The hard part of this site is that it is greasy and charged at once. The target presents a helical surface rich in leucine and isoleucine, with lysine, arginine and glutamine set among them. A small binder has to cover the oily patches without burying a charge that has no partner. The target is a LAGLIDADG homing endonuclease domain protein from Agaricaceae, a family known for cutting DNA at specific sites.

Target sequence: MEHTKTELFNFADSARNKNSPNPSINLGVPPFTHEFPCVPKDVWRYLGIMFDRNLTFRDHVKFYSTKSVSAVRCMKSLGNSNRGLTPKQKRLLYISCIQPIATFGLCCWYKPGTRAFKSNIKMLRLTHNQGARWITGAF

The binder is a 66-residue minibinder, and this is the first parent: GPPFPDSISSLDDMREATALVRRYMGDGNDVLYMLIGLHLNSAARNPDDREEFLAEAQALADEINQ

The predicted pose of the binder on its target:
């Protein structure tokens, strides 16, 4: 009769939005899928966090890192506004608008010493490199 | 070391960042929510100015409720 409130709520949002690559959701209840329809999916999404089966968060970090690099490129393409911005002002915009995208969910995937974390940090470095080029005005 | 997010550590810089964000992204409620989050992160990371960051976050929240 009733799916869990969270699964039904999350499915309705996904159906309207079509943003989630995996609309089936766990609520974080261990072992997280017992009480919900078990769908054999590799990636699923809850509160914007993309969980994968092995909890590496590689898909999550790749998604938000890619989105953050795109946001840096949008900032670079602002017309005469970039010509009037100081490096300090560009850094303030980077911290305000770009960095939160790239580091979204850091508390979930911050696991130093794992191979997955080492890979995930490299992805953030791409955003940092693009941001640094924009901030310094490197041609 | 791990690349932790920077925070905006001074009120003058936060006011400048807020003005820049509003200039380029507007004053819609989605922008105001983002700015509130920015202030809360700075309050958490910079205890000496915590009350001032929280006060400015509250002013943004009041703007949403208009």
């Amino acid at each position: 009769m009733e799916h869990t409130k969270t699964e039904l709520f999350n499915f309705a949002d996904s159906a309207r939005n079509k943003n989630s690559p995996n609309p089936s959701i766990n609520l974080g209840v261990p072992p997280f899928t017992h009480e919900f329809p078990c769908v054999p999916k590799d990636v699923w999404r809850y509160l914007g966090i993309m969980f994968d089966r092995n909890l590496t968060f590689r898909d999550h970090v790749k998604f938000y890192s890619t989105k953050s690099v795109s946001a840096v490129r949008c900032m670079k393409s602002l017309g005469n506004s970039n010509r009037g911005l100081t490096p300090k002002q560009k850094r303030l915009l980077y911290i305000s608008c770009i960095q939160p995208i790239a580091t979204f969910g850091l508390c979930c995937w911050y696991k130093p010493g794992t191979r997955a974390f080492k890979s995930n940090i490299k992805m953030l470095r791409l955003t940092h490199n693009q941001g640094a080029r924009w901030i310094t005005g490197a041609f | 070391g791990p690349p932790f997010p920077d925070s905006i550590s001074s009120l003058d810089d936060m006011r400048e960042a807020t003005a820049l964000v509003r200039r380029y992204m507007g004053d819609g409620n989605d922008v105001l929510y983002m700015l509130i989050g920015l202030h809360l992160n700075s309050a958490a990371r910079n205890p000496d100015d915590r009350e001032e960051f929280l006060a400015e976050a509250q002013a943004l929240a009041d703007e949403i409720n208009q």

Everything below is computed, structures and outcomes alike; nobody has measured binding here.

In the parent's model, the binder's N-terminal loop (Pro2 to Ile8) lies along target residues Leu92, Ile95, Gln99, Thr103, Leu106, Tyr110 and Ile121. Asp6 forms a salt bridge with target Arg91, and its backbone hydrogen-bonds to Gln99. On helix 1, Asp13 and Glu16 pair with target Lys88, while Ala17, Leu20, Tyr24 and Met25 cover Leu92, Leu93 and Cys97. Helix 2 adds Leu38 against Ser96.

The first variant carries serine 7 to tyrosine, tyrosine 24 to leucine, leucine 40 to phenylalanine and asparagine 41 to aspartate. Predicted outcome of the four swaps: they destabilize the complex with the target, so the parent stays. Tyr24 packs on target Leu78, Leu85 and Leu93, Ser7 only grazes Ile95, and positions 40 and 41 have no steady contact. The model gives no reliable placement for the new side chains. Losing the aromatic ring at 24 may contribute, but nothing isolates it.

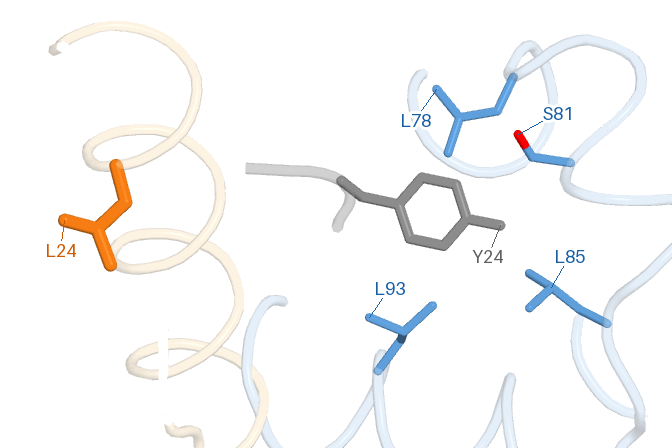
Close-up of tyrosine 24 to leucine laid onto the earlier design's pose, with the old side chain in gray, the new one in orange and target residues Leu78, Ser81, Leu85 and Leu93 in blue. These views use one predicted model apiece and draw its polar contacts as dashes; the discussion ignores those that don't recur across predictions.

Next come proline 3 to histidine, aspartate 6 to isoleucine, aspartate 13 to tyrosine and leucine 20 to tyrosine. This variant shows strongly reduced predicted binding to the target, and the parent is kept. Two acids disappear together: Asp6, the partner of target Arg91, and Asp13, a partner of Lys88. Pro3 had covered Ile121, and Leu20 had covered Gln89, Leu92 and Leu93. The likeliest cost is the lost negative charge facing two basic residues, though the new pose is too uncertain to check.

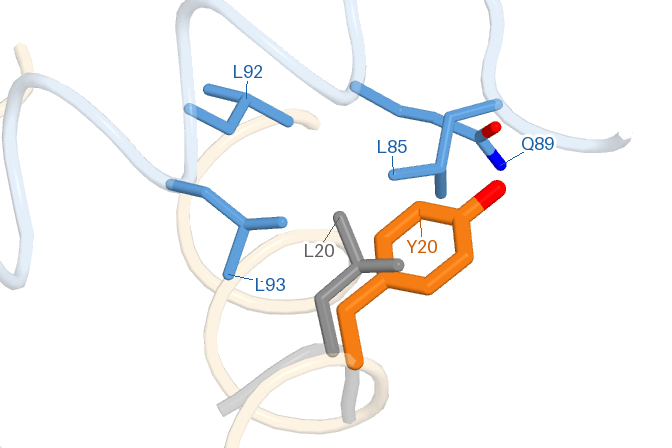
Close-up of leucine 20 to tyrosine laid onto the earlier design's pose, with target residues Leu85, Gln89, Leu92 and Leu93.

Another variant pairs aspartate 6 to tyrosine with alanine 17 to leucine. Model output for the pair: badly impaired binding to the target, and the parent stands. Asp6 gives up its charge opposite target Arg91, which tyrosine can't replace. Ala17 is a small residue against Leu92, and leucine is bulkier. Either change could hurt; the model doesn't separate them.

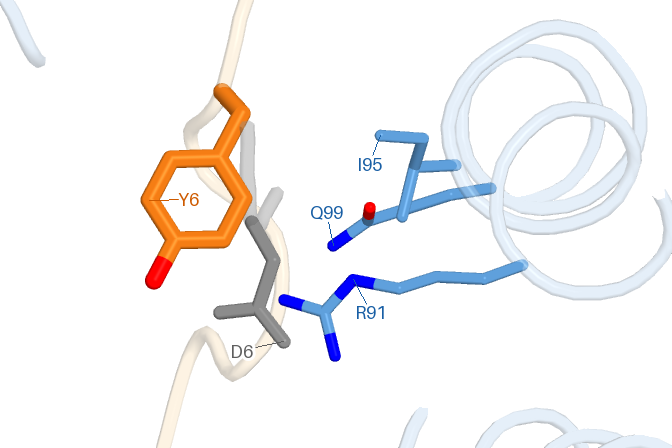
Close-up of aspartate 6 to tyrosine, with target residues Arg91, Ile95 and Gln99.

Now phenylalanine 4 to tyrosine, isoleucine 8 to valine, leucine 20 to isoleucine and leucine 38 to arginine. Honestly, this mutant looks like a big step backward in the predictions, and it isn't adopted. Three of the swaps are conservative: Phe4 sits on target Leu106 and Tyr110, Ile8 on Leu92 and Ile95, Leu20 on Gln89, Leu92 and Leu93. The fourth puts a positive charge where Leu38 rested on Ser96. That is the largest chemical change, so it is a reasonable suspect, but no more than that.

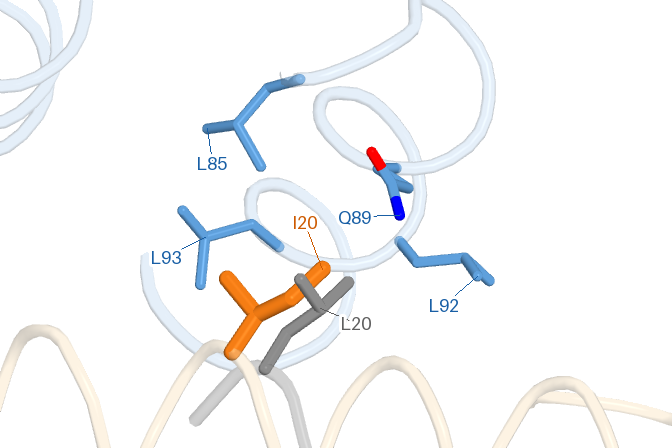
Close-up of leucine 20 to isoleucine, with target residues Leu85, Gln89, Leu92 and Leu93.

Consider valine 21 to isoleucine with tyrosine 24 to leucine. Predicted outcome of this pair: it strongly destabilizes the complex with the target, leaving the parent in place. Val21 makes only light contact with target Leu93, Ser96 and Cys97, and isoleucine adds just a little bulk. Tyr24 has the fuller contact, on Leu78, Leu85 and Leu93, so trading its ring for a smaller side chain is the more obvious loss, though still an inference.

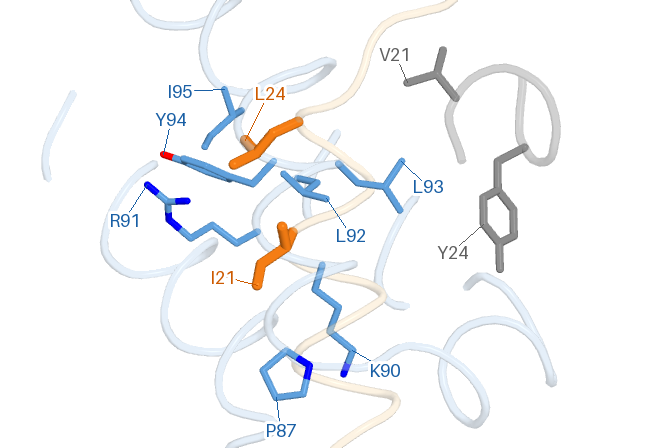
Close-up of tyrosine 24 to leucine and valine 21 to isoleucine laid onto the earlier design's pose, with target residues Pro87, Lys90, Arg91, Leu92, Leu93, Tyr94 and Ile95.

Alanine 17 to leucine turns up here with methionine 34 to lysine. The variant shows much weaker predicted binding to the target, and the parent carries on. Ala17 packs on target Leu92; Met34, on helix 2, lightly touches Ser96 and Cys97. Extra bulk at 17 and a new charge at 34 are both plausible problems, and with no trustworthy pose the contacts can't choose between them.

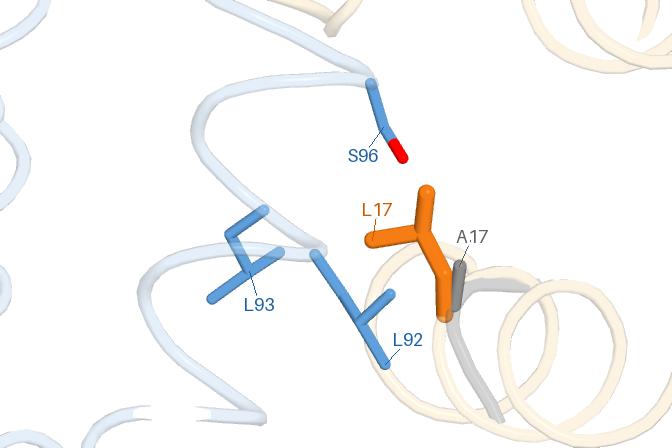
Close-up of alanine 17 to leucine laid onto the earlier design's pose, with target residues Leu92, Leu93 and Ser96.

This one has proline 3 to serine and glutamate 16 to proline. Model output for the two swaps: severely impaired binding to the target, so the parent remains. Glu16 does a lot in the parent, with a salt bridge to target Lys88, a hydrogen bond to Gln89 and packing on Leu92. Proline has no charge to offer Lys88, and it is a poor fit within a helix. Pro3 also leaves its place on Ile121, so the blame may be shared.

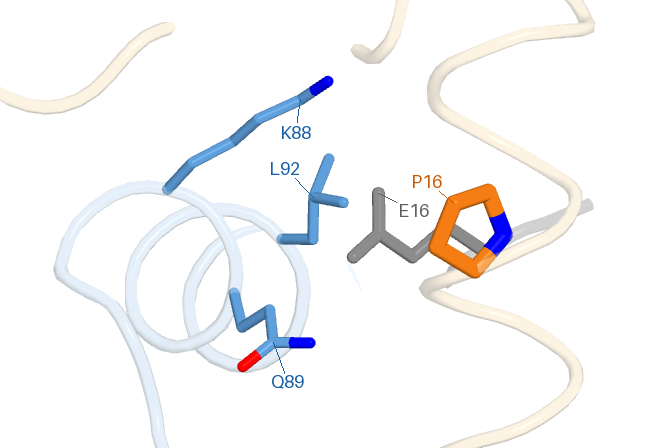
Close-up of glutamate 16 to proline laid onto the earlier design's pose, with target residues Lys88, Gln89 and Leu92.

Then four swaps together: proline 5 to leucine, aspartate 6 to leucine, tyrosine 24 to leucine and aspartate 27 to glycine. Honestly, the mutant looks like a major step backward by prediction, and the parent is retained. Pro5 had packed on target Gln99, Thr103 and Leu106, and Tyr24 on its leucine cluster, while Asp27 had no steady contact. The clearest chemical loss is at 6, where a greasy side chain now faces Arg91.

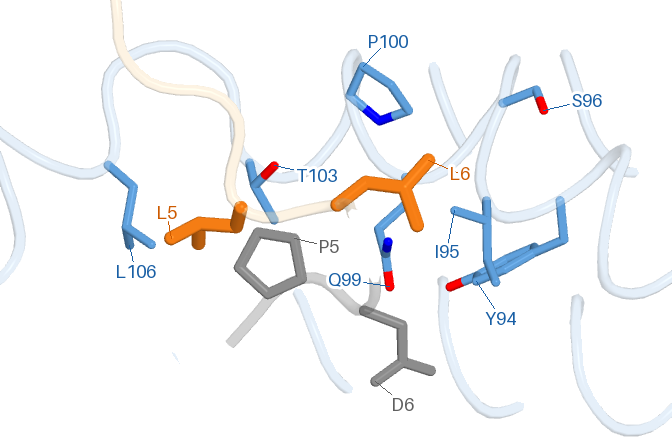
Close-up of aspartate 6 to leucine and proline 5 to leucine laid onto the earlier design's pose, with target residues Tyr94, Ile95, Ser96, Gln99, Pro100, Thr103 and Leu106.

Proline 2 to isoleucine joins methionine 34 to tyrosine. Predicted outcome: the pair destabilizes the complex with the target by a wide margin, and neither swap is kept. Pro2 packs on target Tyr110, and Met34 just brushes Ser96 and Cys97. Both replacements are still largely nonpolar, so the old contacts don't really explain a drop this size. Tyrosine's bulk at 34 is one possibility.

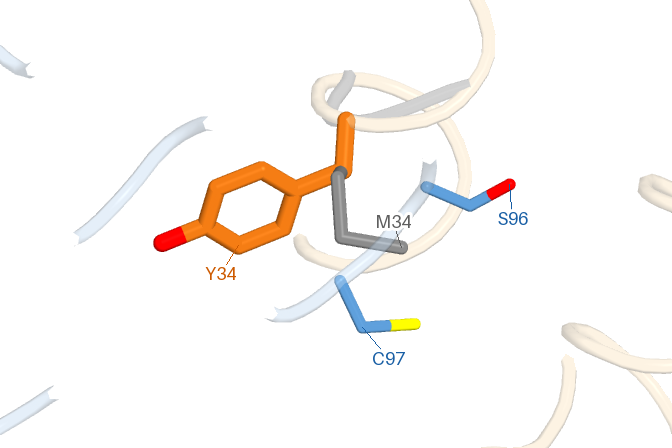
Close-up of methionine 34 to tyrosine laid onto the earlier design's pose, with target residues Ser96 and Cys97.

Here are proline 3 to leucine, alanine 17 to glutamate, tyrosine 24 to isoleucine and methionine 34 to tyrosine. The variant shows sharply reduced predicted binding to the target; the parent doesn't change. Pro3 had covered target Ile121, Ala17 had covered Leu92, and Tyr24 had covered Leu78, Leu85 and Leu93. A charged glutamate in place of Ala17, against a leucine, is an uncomfortable match, but four changes at once leave the cause open.

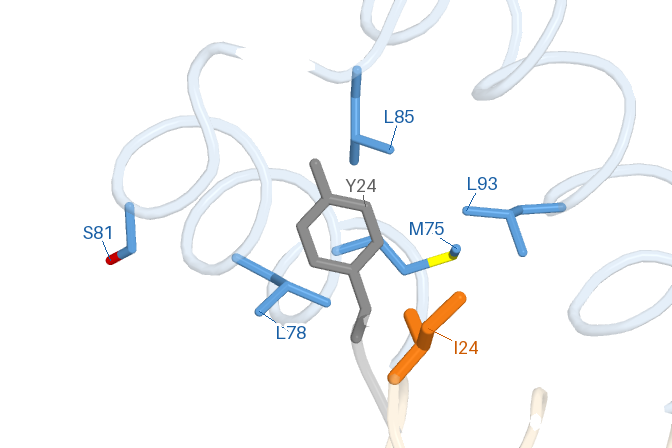
Close-up of tyrosine 24 to isoleucine, with target residues Met75, Leu78, Ser81, Leu85 and Leu93.

Aspartate 6 to glutamate comes with methionine 25 to lysine. Model output for the pair: heavily impaired binding to the target, with the parent unchanged. Glutamate keeps the negative charge that Asp6 directs at target Arg91. Lysine, by contrast, replaces the nonpolar Met25 packed on Cys97. That makes the charge at 25 the stronger suspect, although the pair isn't split here.

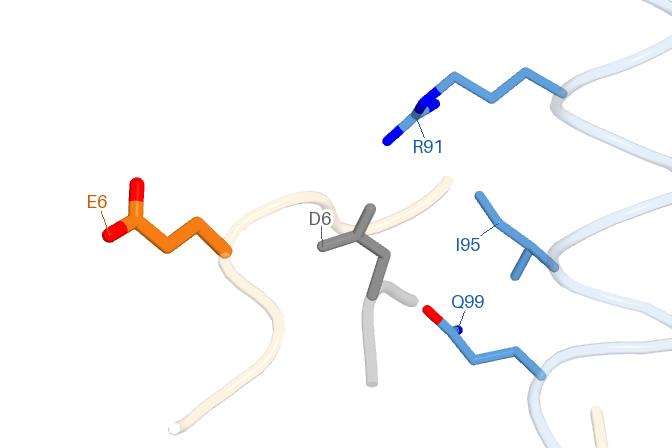
Close-up of aspartate 6 to glutamate laid onto the earlier design's pose, with target residues Arg91, Ile95 and Gln99.

Aspartate 6 to leucine also appears with alanine 17 to valine. Honestly, the double mutant looks like a large step backward in the model, and the parent holds. Leucine can't form the salt bridge that Asp6 makes with target Arg91, and that is the simplest reading. Valine is also bulkier than Ala17 against Leu92, so it can't be cleared.

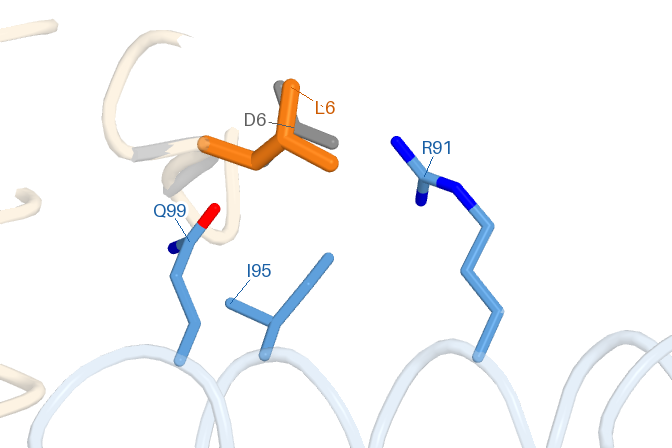
Close-up of aspartate 6 to leucine, with target residues Arg91, Ile95 and Gln99.

Four more swaps arrive as a set: proline 2 to phenylalanine, phenylalanine 4 to lysine, aspartate 6 to threonine and glutamate 16 to aspartate. Predicted outcome of the set: it greatly destabilizes the complex with the target, and the parent is kept. Phe4 had packed on target Leu106 and Tyr110, where lysine brings a charge instead of a ring. Threonine drops the charge facing Arg91. Aspartate at 16 keeps its charge but is shorter. The net shift toward positive, near a basic surface, probably hurts.

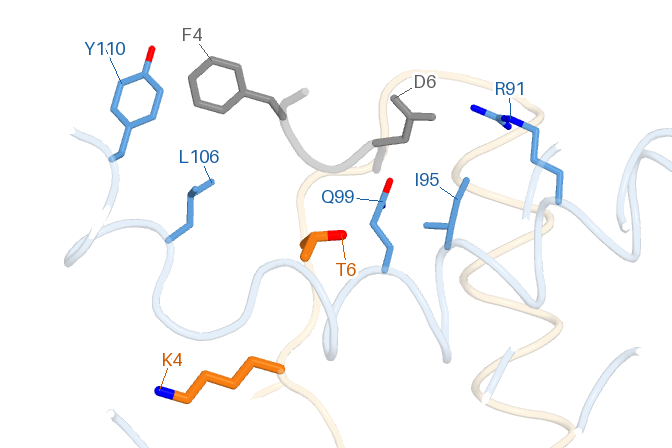
Close-up of aspartate 6 to threonine and phenylalanine 4 to lysine laid onto the earlier design's pose, with target residues Arg91, Ile95, Gln99, Leu106 and Tyr110.

Two lysines come next, glutamate 16 to lysine and leucine 38 to lysine. The variant shows far poorer predicted binding to the target, and the parent stays put. Glu16 is the salt-bridge partner of target Lys88, so lysine there sets like charge against like. Leu38 had packed on Ser96 and becomes charged too. Repulsion at 16 is the natural inference, with 38 as a possible accomplice.

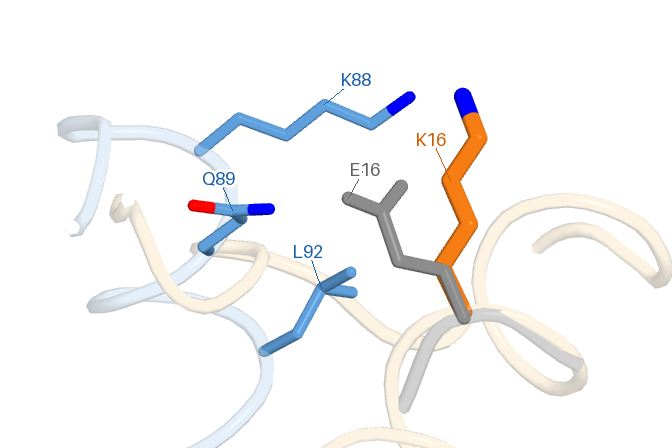
Close-up of glutamate 16 to lysine laid onto the earlier design's pose, with target residues Lys88, Gln89 and Leu92.

Proline 5 to isoleucine is combined with aspartate 6 to glutamate. Model output for this pair: greatly improved binding to the target, so both swaps carry forward into a new parent. Ile5 packs on target Thr103, Leu106 and Leu124, where Pro5 had Gln99, Thr103 and Leu106. Glu6 keeps the salt bridge to Arg91, the packing on Ile95 and the backbone hydrogen bond to Gln99. The pose shifts as well: Phe4 leaves Leu106 and gains Arg125 and His128, and binder Ile36 reaches target Leu27. A nonpolar residue at 5 beside a retained acid at 6 suits these neighbors, but the credit belongs to the pair.

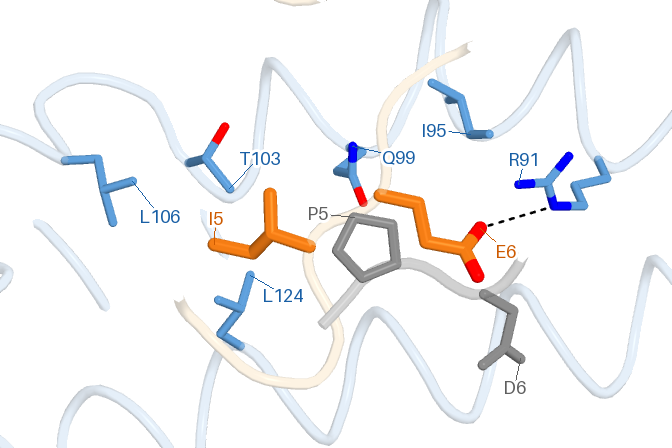
Close-up of proline 5 to isoleucine and aspartate 6 to glutamate, with target residues Arg91, Ile95, Gln99, Thr103, Leu106 and Leu124.

On that new parent, isoleucine 8 to tryptophan goes in with tyrosine 24 to phenylalanine. Honestly, the mutant looks like a steep step backward by prediction, and the parent survives. Trp8 moves from target Leu92 and Ile95 to Gln99 and Thr103. Phe24 lacks the hydroxyl, and Tyr24's side-chain hydrogen bond to the backbone of Ser81 goes with it. The pose shifts, and Asp13 and Glu16 both lose their salt bridges to Lys88. New contacts appear, including a hydrogen bond from Glu6 to His128, but they evidently don't compensate. Losing the charge pairing at Lys88 is the likely main cost.

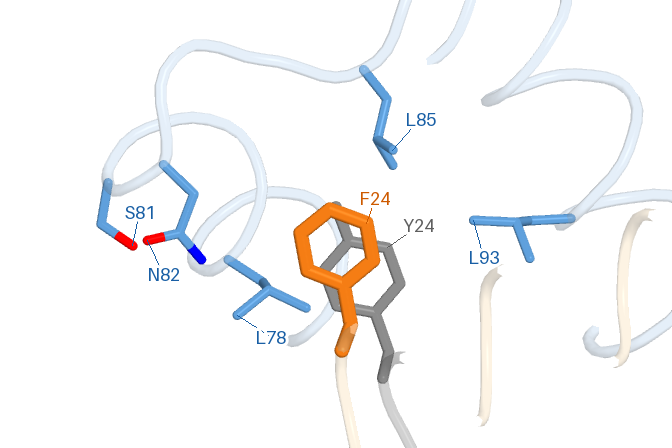
Close-up of tyrosine 24 to phenylalanine, with target residues Leu78, Ser81, Asn82, Leu85 and Leu93.

The following set is phenylalanine 4 to tyrosine, isoleucine 5 to valine, leucine 40 to glutamate and glutamate 52 to aspartate. Predicted outcome: together they stabilize the complex with the target, a clear gain, and all four become part of the parent. Tyr4 keeps Phe4's neighbors, target Ile121, Leu124, Arg125 and His128. Val5 makes lighter contact than Ile5 did. Glu40 gives up a contact with target Ile25, and position 52 touches nothing steadily in either design. With the shifted pose, Pro2 gains Leu106 and Pro3 gains Tyr110 and Ile121. That fuller proline packing may be what helps; no single swap can claim it.

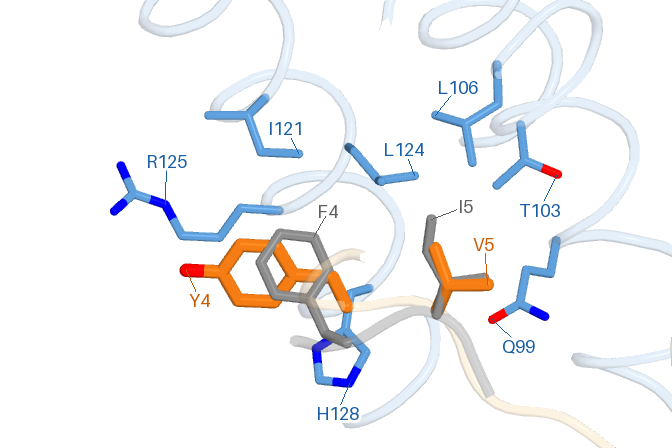
Close-up of phenylalanine 4 to tyrosine and isoleucine 5 to valine, with target residues Gln99, Thr103, Leu106, Ile121, Leu124, Arg125 and His128.

Valine 5 goes back to isoleucine, alongside serine 7 to threonine. The variant shows drastically reduced predicted binding to the target, and the parent is kept with Val5 and Ser7. Isoleucine at 5 belonged to the previous parent, so it isn't unsuitable in every context. Ser7 sits lightly by target Arg91 and Ile95, and threonine is slightly bulkier. These modest contacts don't explain so large a fall.

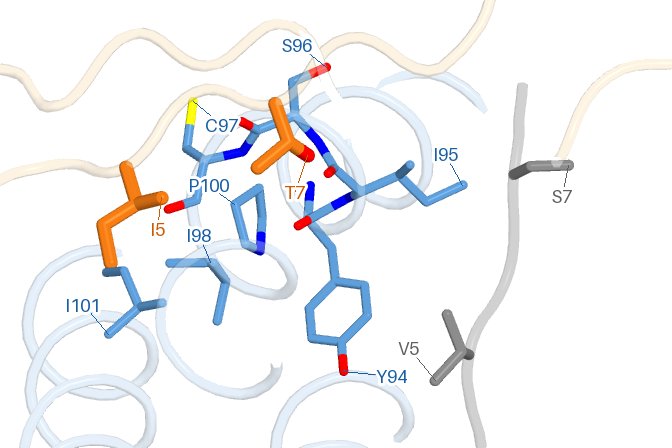
Close-up of valine 5 to isoleucine and serine 7 to threonine laid onto the earlier design's pose, with target residues Tyr94, Ile95, Ser96, Cys97, Ile98, Pro100 and Ile101.

Last are glutamate 6 to glutamine, alanine 17 to glutamate, leucine 20 to histidine and tyrosine 24 to valine. Model output for the four: profoundly impaired binding to the target, so the parent stands. Glutamine is close to glutamate in size but has no charge for target Arg91. Leu20 had covered Gln89, Leu92 and Leu93, and histidine is more polar. Tyr24 had packed on Leu85 and Leu93, and valine is much smaller. Polar groups replacing nonpolar ones against leucines probably add to the lost salt bridge.

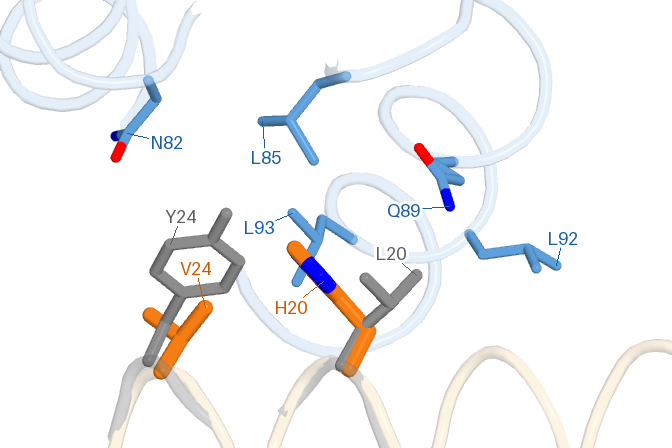
Close-up of tyrosine 24 to valine and leucine 20 to histidine laid onto the earlier design's pose, with target residues Asn82, Leu85, Gln89, Leu92 and Leu93.

So the best design overall is the one with Tyr4, Val5, Glu6, Glu40 and Asp52, predicted to be far better than the starting point: GPPYVESISSLDDMREATALVRRYMGDGNDVLYMLIGLHENSAARNPDDREDFLAEAQALADEINQ

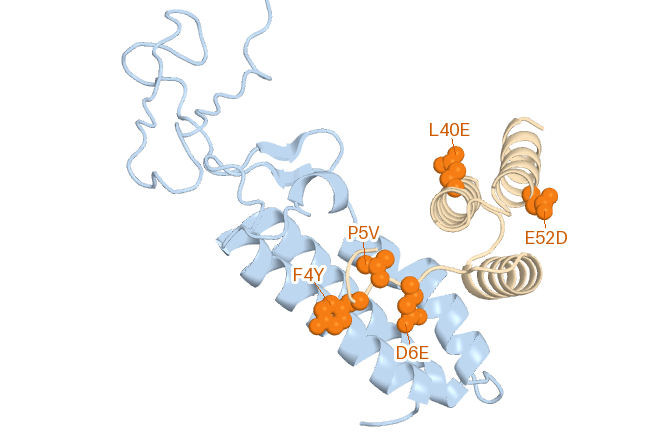
The whole final complex, with the target in pale blue, the binder in pale orange, and the side chains that differ from the start as orange spheres.

What does this target want, then? The predictions favor an acid at binder position 6, facing target Arg91. Aspartate and glutamate both appear in parents, while every variant with an uncharged residue there falls, always with other swaps present. They also favor keeping Asp13 and Glu16 near Lys88, and avoiding lysine or proline at 16.

Along helix 1, the favored pattern is small Ala17, nonpolar Leu20 and aromatic Tyr24 over the Leu85, Leu92 and Leu93 patch. Every replacement tried at those three positions sits in a losing combination, even phenylalanine at 24, so keep them unless you can test one alone. Positive charge at 25, 34 or 38 also appears only in losing sets.

In the loop, Pro2 and Pro3 are worth holding against Leu106, Tyr110 and Ile121, and Ile8 against Leu92 and Ile95. Position 4 favors an aromatic; tyrosine appears in both a losing and a winning set, so its surroundings matter. Position 5 accepts a branched nonpolar residue, valine or isoleucine, depending on context. Since nearly all these swaps were tried in company, the most useful next step is to test them singly.